The target is a putative nickel-responsive regulator from Archaea.

Target sequence: MPIISLSISEKLLQRFDDAIMDRGYSSRSEAFREAIRDYLVEYDWSDELGEEIISVITVIYDKKLPGNVLTEINHKFEDIVKMLTHLHLDEENCLEIFVTKGKGKRIKELIQAIEPIKGVKRVGFLNELCEI

Starting minibinder: GERDEDEDSEEIDEKLATLKQKLEEFMEELEKNGEMDEDEKIMLKAMLRMLIRLMRRFGRNGGFVKIFIAIVLFFIDFLRHRRAQ

Folding the sequences together gives this model.
């Protein structure tokens, strides 16, 4: 594991150290590695030259949404969708969960296909690197 | 309030214990029946990392943390069913 040296302003470092303590990281090194992963996830999400990522997409929608709408979207995106599951949240709402692996551009296309659907109330997602 | 936060934390702890148990059962099955394929390993590791990051950000009082634990449990069950064939 290589060692690197960084020049960081005192104010920025103090803010980082405070956040490390607040979030329960065990060391600056652990927090820094997580920060690098966050940067790379954003790069891979945004850049066409980025690597594939894992994205868990959550869709909250009105129970009255016709059952075939999200199924048709799943078919269009079967190249990236690895698991699709459905949960009833309450009397008015359902939760659809897409577990996906693919390029950020392709995953964004899936999200963009879902967002404008009448009855969809919220679309969220969490991204993570495929690697370590 | 405060009682709601304590009840959520205890519920999340119970769900985490269930997750730990299910992971241990799955690992024992893999020793008997062979390894996960590479995509399965990558996806499970990523989802567990997502959960750890959510818990750091929202603690044990986040409603979404409870939902995400359920998502991970569903994924483990999905993997177990595929391998039972």
């Amino acid at each position: 594991m290589p060692i690197i040296s960084l020049s960081i302003s005192e104010k920025l470092l103090q803010r980082f150290d405070d956040a490390i303590m607040d979030r329960g990281y065990s060391s600056r090194s652990e927090a820094f590695r997580e920060a690098i992963r966050d940067y790379l996830v954003e790069y891979d999400w945004s850049d066409e030259l980025g690597e594939e990522i894992i994205s868990v997409i959550t869709v909250i929608y009105d129970k009255k949404l016709p059952g075939n709408v999200l199924t048709e979207i799943n078919h269009k995106f079967e190249d990236i969708v690895k698991m699709l599951t459905h949960l009833h949240l309450d009397e008015e709402n359902c939760l659809e969960i897409f577990v996906t692996k693919g390029k950020g551009k392709r995953i964004k296309e899936l999200i963009q296909a879902i967002e404008p659907i009448k009855g969809v109330k919220r679309v969220g997602f969490l991204n993570e690197l495929c690697e370590i | 309030g405060e009682r709601d936060e304590d009840e959520d934390s205890e519920e999340i702890d119970e769900k985490l214990a269930t997750l730990k148990q299910k992971l241990e059962e799955f690992m024992e099955e893999l020793e008997k029946n062979g390894e996960m394929d590479e995509d399965e390993k990558i996806m499970l590791k990523a989802m567990l990392r997502m959960l750890i990051r959510l818990m750091r950000r929202f603690g044990r009082n986040g409603g979404f943390v409870k939902i995400f634990i359920a998502i991970v449990l569903f994924f483990i069950d999905f993997l177990r069913h595929r391998r039972a064939q």

Every structure and outcome here was computed by a model, and none was measured at the bench.

The first variant, I42A+F78Y, was predicted to impair binding severely. In the binder's second helix, I42 had rested against the target's I54 and C130, whereas alanine only grazed I54. In the third helix, Y78 kept phenylalanine's contact with target M83. Lost hydrophobic packing may have contributed, but the substitutions were not separated here.

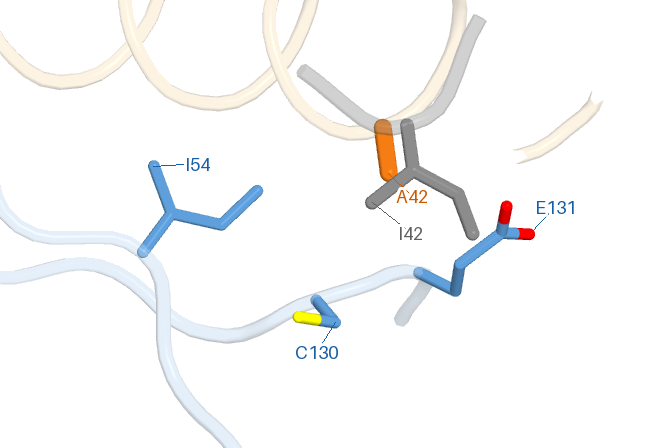
I42A beside target I54, C130 and E131, with the old side chain in gray, the new one in orange and target residues in blue. These views use one predicted model apiece and draw its polar contacts as dashes; the description keeps to bonds found in a majority of the models.

D39S+R57Q, set against the template (the best design so far, still the starting one), was a far weaker binder in the model, with no reliable placement. Serine removed D39's salt bridge to target K101, while glutamine replaced an arginine lying against the like-charged target R23. Any relief of repulsion was evidently not enough.

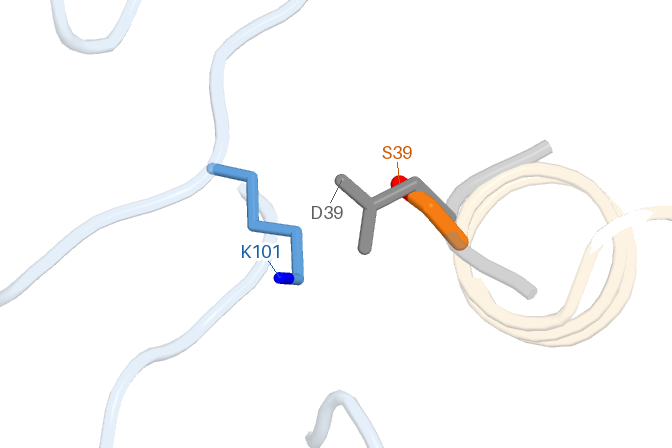
D39S near target K101.

M50E+L54V appeared highly detrimental to predicted binding and left the docking uncertain. Binder M50 had nestled among the target's I54, V56, L126, N127 and E128, and binder L54 had touched L126. A negative charge in that largely greasy patch was a plausible problem, though the shorter valine may also have mattered.

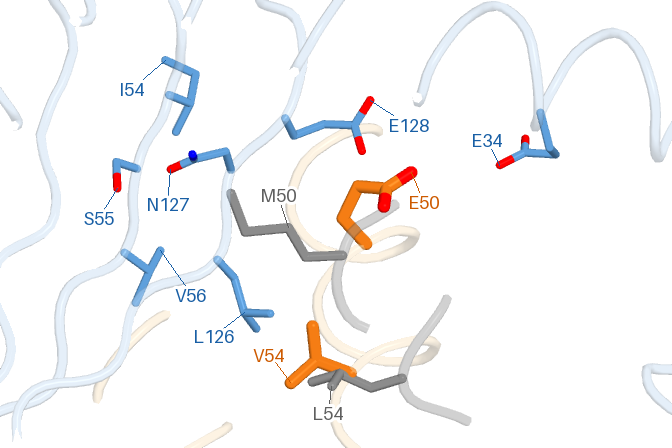
M50E+L54V laid onto the template's pose, near target I54, V56, L126 and E128.

With I42Q, predicted binding went down. Glutamine traded the packing against target I54 and C130 for a hydrogen bond to K101. Elsewhere, binder R57 gained a salt bridge to target D38, and binder F64 lost touch with target T58. The new polar contacts apparently could not replace the hydrophobic ones.

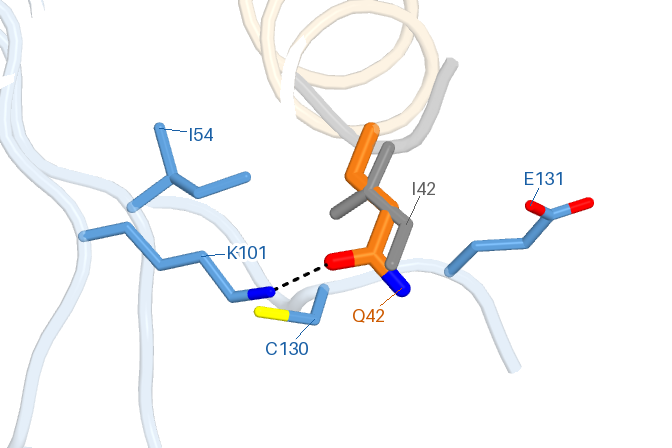
I42Q with target I54, K101 and C130.

D4V left predicted binding about where it was. Neither aspartate nor valine made lasting contact with the target from this loop near the binder's N terminus. The substitution was not kept.

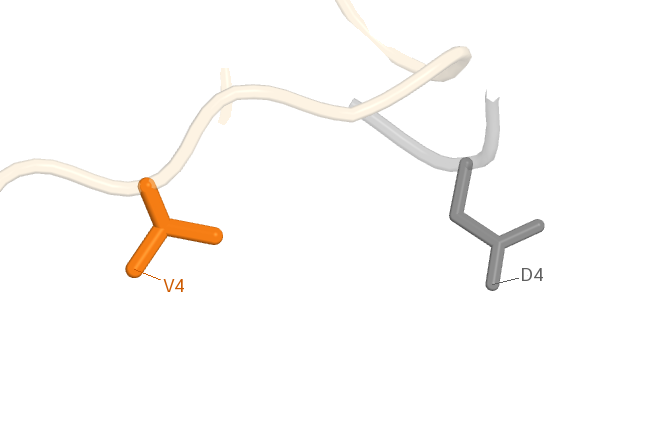
D4V, with the old binder laid onto the new pose and no target residue close enough to draw.

The R56A+I71L variant was modelled as far weaker than the template and could not be docked with confidence. Binder R56 had leaned on target Y25 and formed a salt bridge with E30, neither of which a small alanine was suited to do. Binder I71, in the third helix, had touched target I97, and leucine changed its shape. Either substitution could have been responsible.

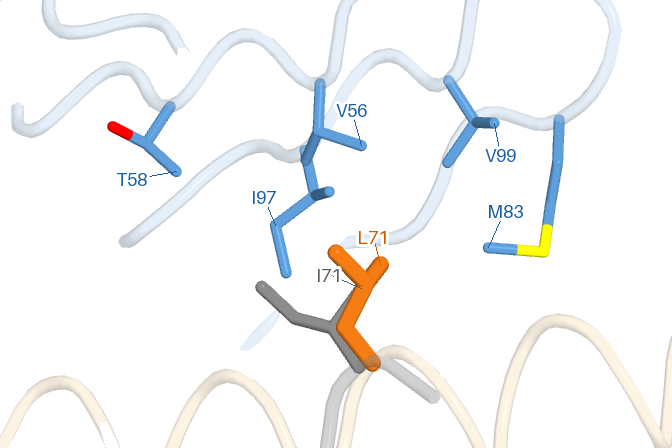
I71L laid onto the template's pose, near target V56, M83, I97 and V99.

I42Y+R56A also looked very damaging in the prediction, with no dependable pose. It again removed the arginine that reached target Y25 and E30, and put a bulky ring where isoleucine had fitted against target I54 and C130. The shared R56A was a suspect in both variants, but was never tested alone.

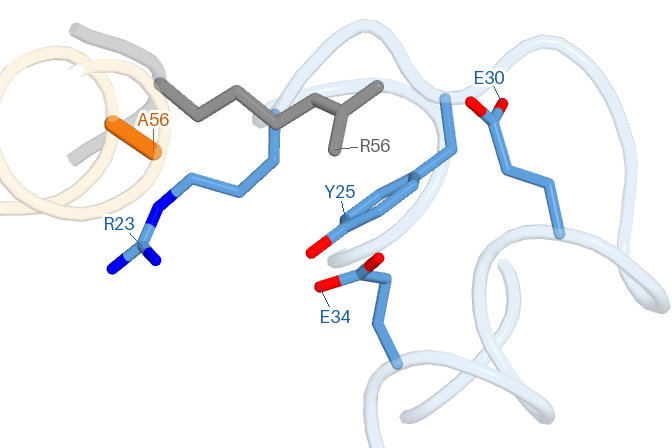
R56A laid onto the template's pose, near target R23, Y25, E30 and E34.

For A46F, predicted binding fell sharply, and the model found no convincing arrangement. Binder A46 had sat against target I54 and E128. There was probably too little room for a phenyl ring where the second helix met the target.

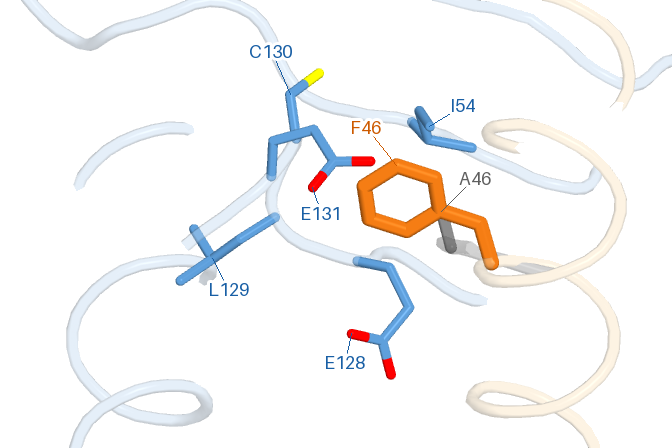
A46F beside target I54, E128 and C130.

E5A+R53K improved predicted binding and became the template. Position 5, in the binder's first helix, had no steady target contact before or after. R53 had formed salt bridges with target E34 and D38, while lysine lay against E34 and paired with D38 and E128. Lysine may have suited this acidic cluster better, although neither substitution was tried alone.

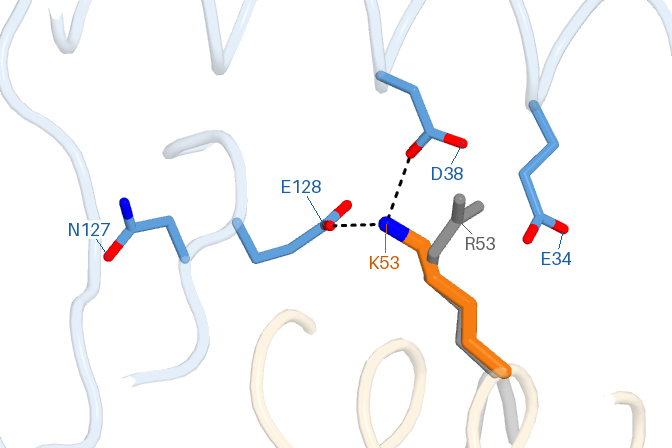
R53K among target E34, D38 and E128.

F78Y, set against this new template, was a weaker predicted binder. Both rings touched target M83, and binder M43 gained contact with target V99, so the contacts did not explain the decline. The added hydroxyl may have been unwelcome beside a nonpolar surface.

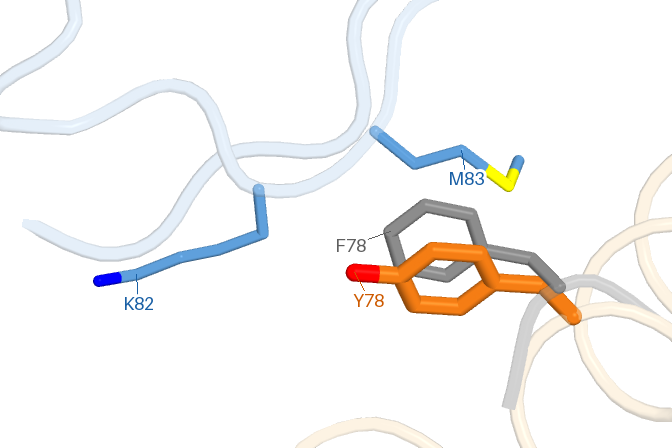
F78Y beside target K82 and M83.

D39N appeared strongly detrimental in the model. Aspartate had lain against target K101 and formed a salt bridge with it, but asparagine hardly reached it. Binder R49 and K53 gained salt bridges to target E34 without making up the loss. Since asparagine is nearly the same size as aspartate, the negative charge was probably what mattered.

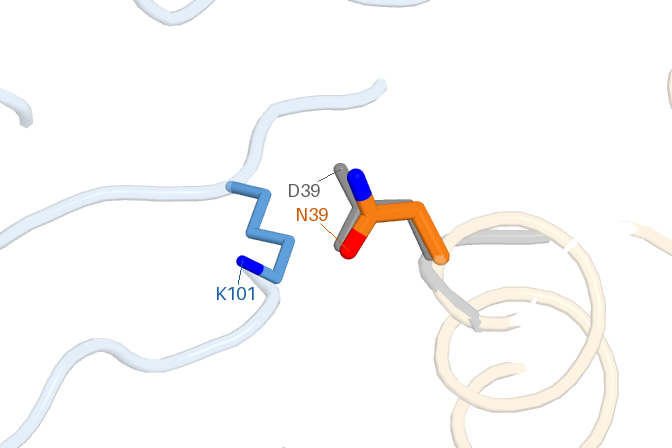
D39N near target K101.

With D77N, predicted binding rose, and the substitution joined the template. Neither residue at this third-helix position touched the target consistently. Binder R49 and K53 gained salt bridges to target E34, but they had also done so with D39N, so those contacts alone did not explain the improvement. Removing a negative charge may have helped indirectly.

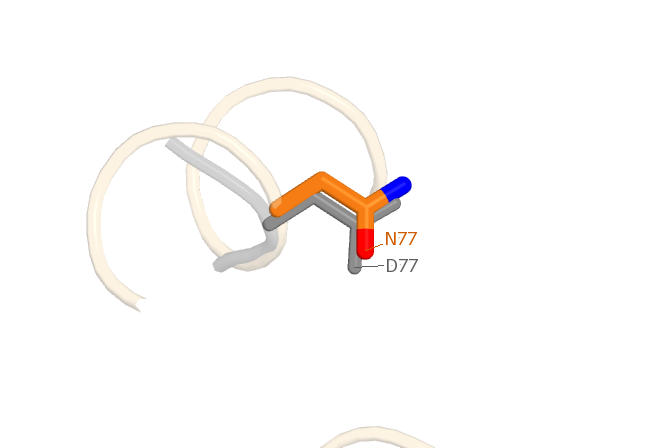
D77N, with no target residue close enough to draw.

I71H greatly impaired predicted binding. Histidine still touched target I97, and binder F74 gained contact with target M83. However, binder M47 lost its contacts with target V56 and V99, and binder D39 no longer packed against K101. A polar ring on this hydrophobic face may have unsettled the neighboring helix.

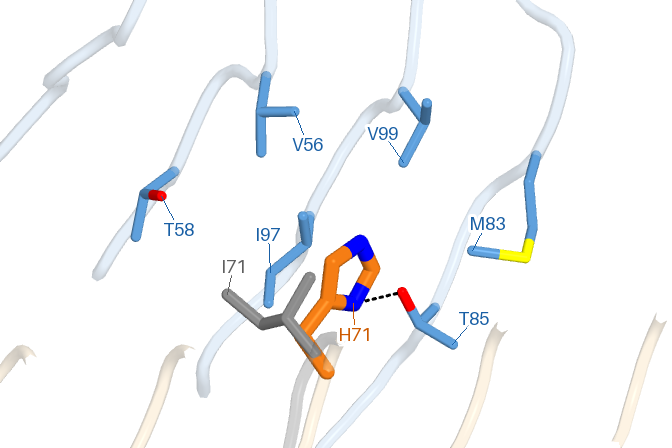
I71H among target V56, M83, I97 and V99.

The M50K variant was predicted to be far weaker than the template, with no trustworthy placement. Lysine is long and flexible like methionine, but it brought a charge to the spot beside target I54, V56 and L126. Together with the earlier glutamate variant, this suggested that the site needed a nonpolar side chain, despite target E128 nearby.

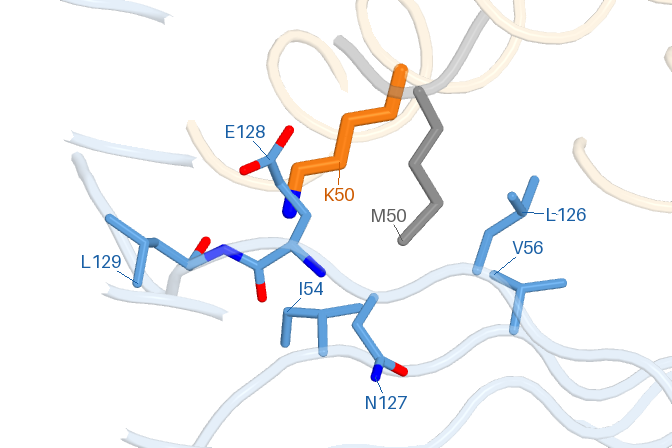
M50K laid onto the template's pose, near target I54, V56, L126 and E128.

K53R+F78Y appeared detrimental to computed binding. Arginine kept the salt bridges to target D38 and E128 and hydrogen-bonded to the backbone of N127, but lost lysine's contacts with E34. Tyrosine stayed against target M83 and added a hydrogen bond to the backbone of K82. F78Y had already hurt on its own, so the result said little about arginine versus lysine.

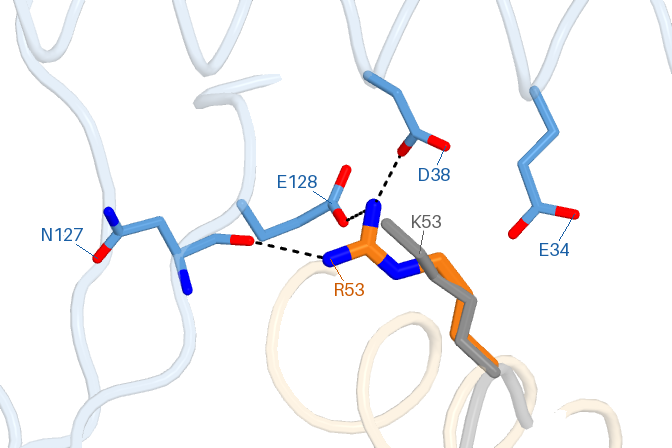
K53R with target E34, D38, N127 and E128.

For R57W+I71Y, predicted binding dropped steeply. Tryptophan kept the contact with target R23 without the like charge, and tyrosine reached beyond target I97 to V56 and T85. Binder M43 gained target V99, and binder R56 paired with target E34. Meanwhile, binder M47 lost V99, and binder K45 lost its packing and backbone hydrogen bond with target I132. The larger rings may have shifted the fit, though their effects were not separated.

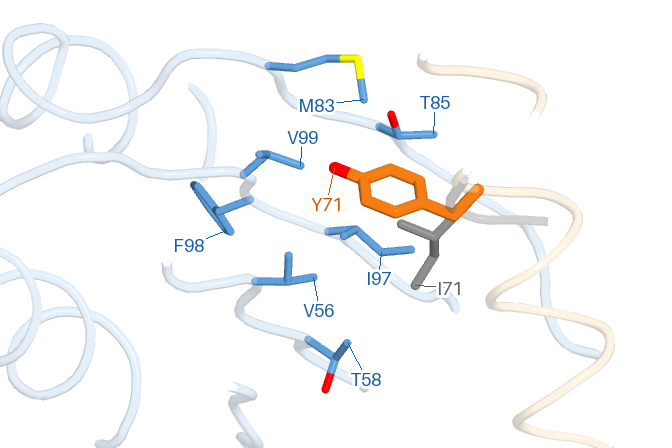
I71Y among target V56, T85, I97 and V99.

A46M+R49W severely impaired predicted binding and left the pose unresolved. Methionine added bulk where alanine had fitted against target I54 and E128. Tryptophan replaced an arginine that had formed salt bridges with target E34 and E131 and lain against E128 and the like-charged R37. Crowding, as suspected for A46F, or the lost charge pairs could have been responsible.

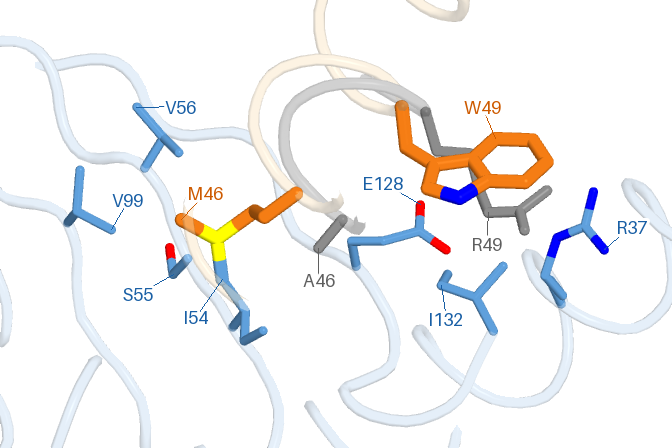
A46M+R49W near target R37, I54, E128 and I132.

The best design overall carried E5A+R53K+D77N. It had a confidently modelled interface and was predicted to bind far better than the starting design.

Final sequence: GERDADEDSEEIDEKLATLKQKLEEFMEELEKNGEMDEDEKIMLKAMLRMLIKLMRRFGRNGGFVKIFIAIVLFFINFLRHRRAQ

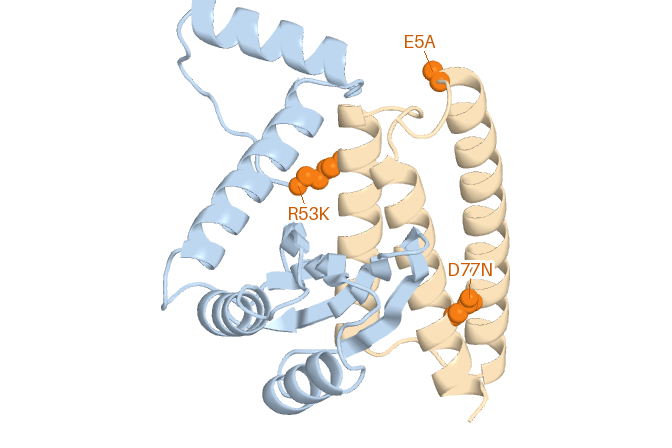
The final complex, with the target in pale blue, the binder in pale orange and the side chains that differ from the start as orange spheres.

Against this target, the predictions favor a snug hydrophobic face across the binder's second and third helices. It has isoleucine at 42 against target I54 and C130, a small alanine at 46, and nonpolar methionine at 50 beside target I54, V56 and L126. Isoleucine at 71 meets target I97, and phenylalanine at 78 meets target M83. Binder M43, M47, L54, F68, F74 and F75 complete this face, though none was varied alone.

Around that face, the predictions favor complementary charges, most clearly aspartate at 39 opposite target K101. The best design also has K53 facing target E34, D38 and E128, R49 reaching E34 and E131, and R56 reaching E30, although these positions were only varied in combination. Neutral asparagine is preferred to aspartate at 77, outside the steady contacts.

The changes to avoid are removing the charge at 39, or introducing a polar side chain at 42, bulk at 46, charge at 50, a polar ring at 71 or a hydroxyl at 78. In these models, an extra hydrogen bond or salt bridge did not make up for disturbed packing.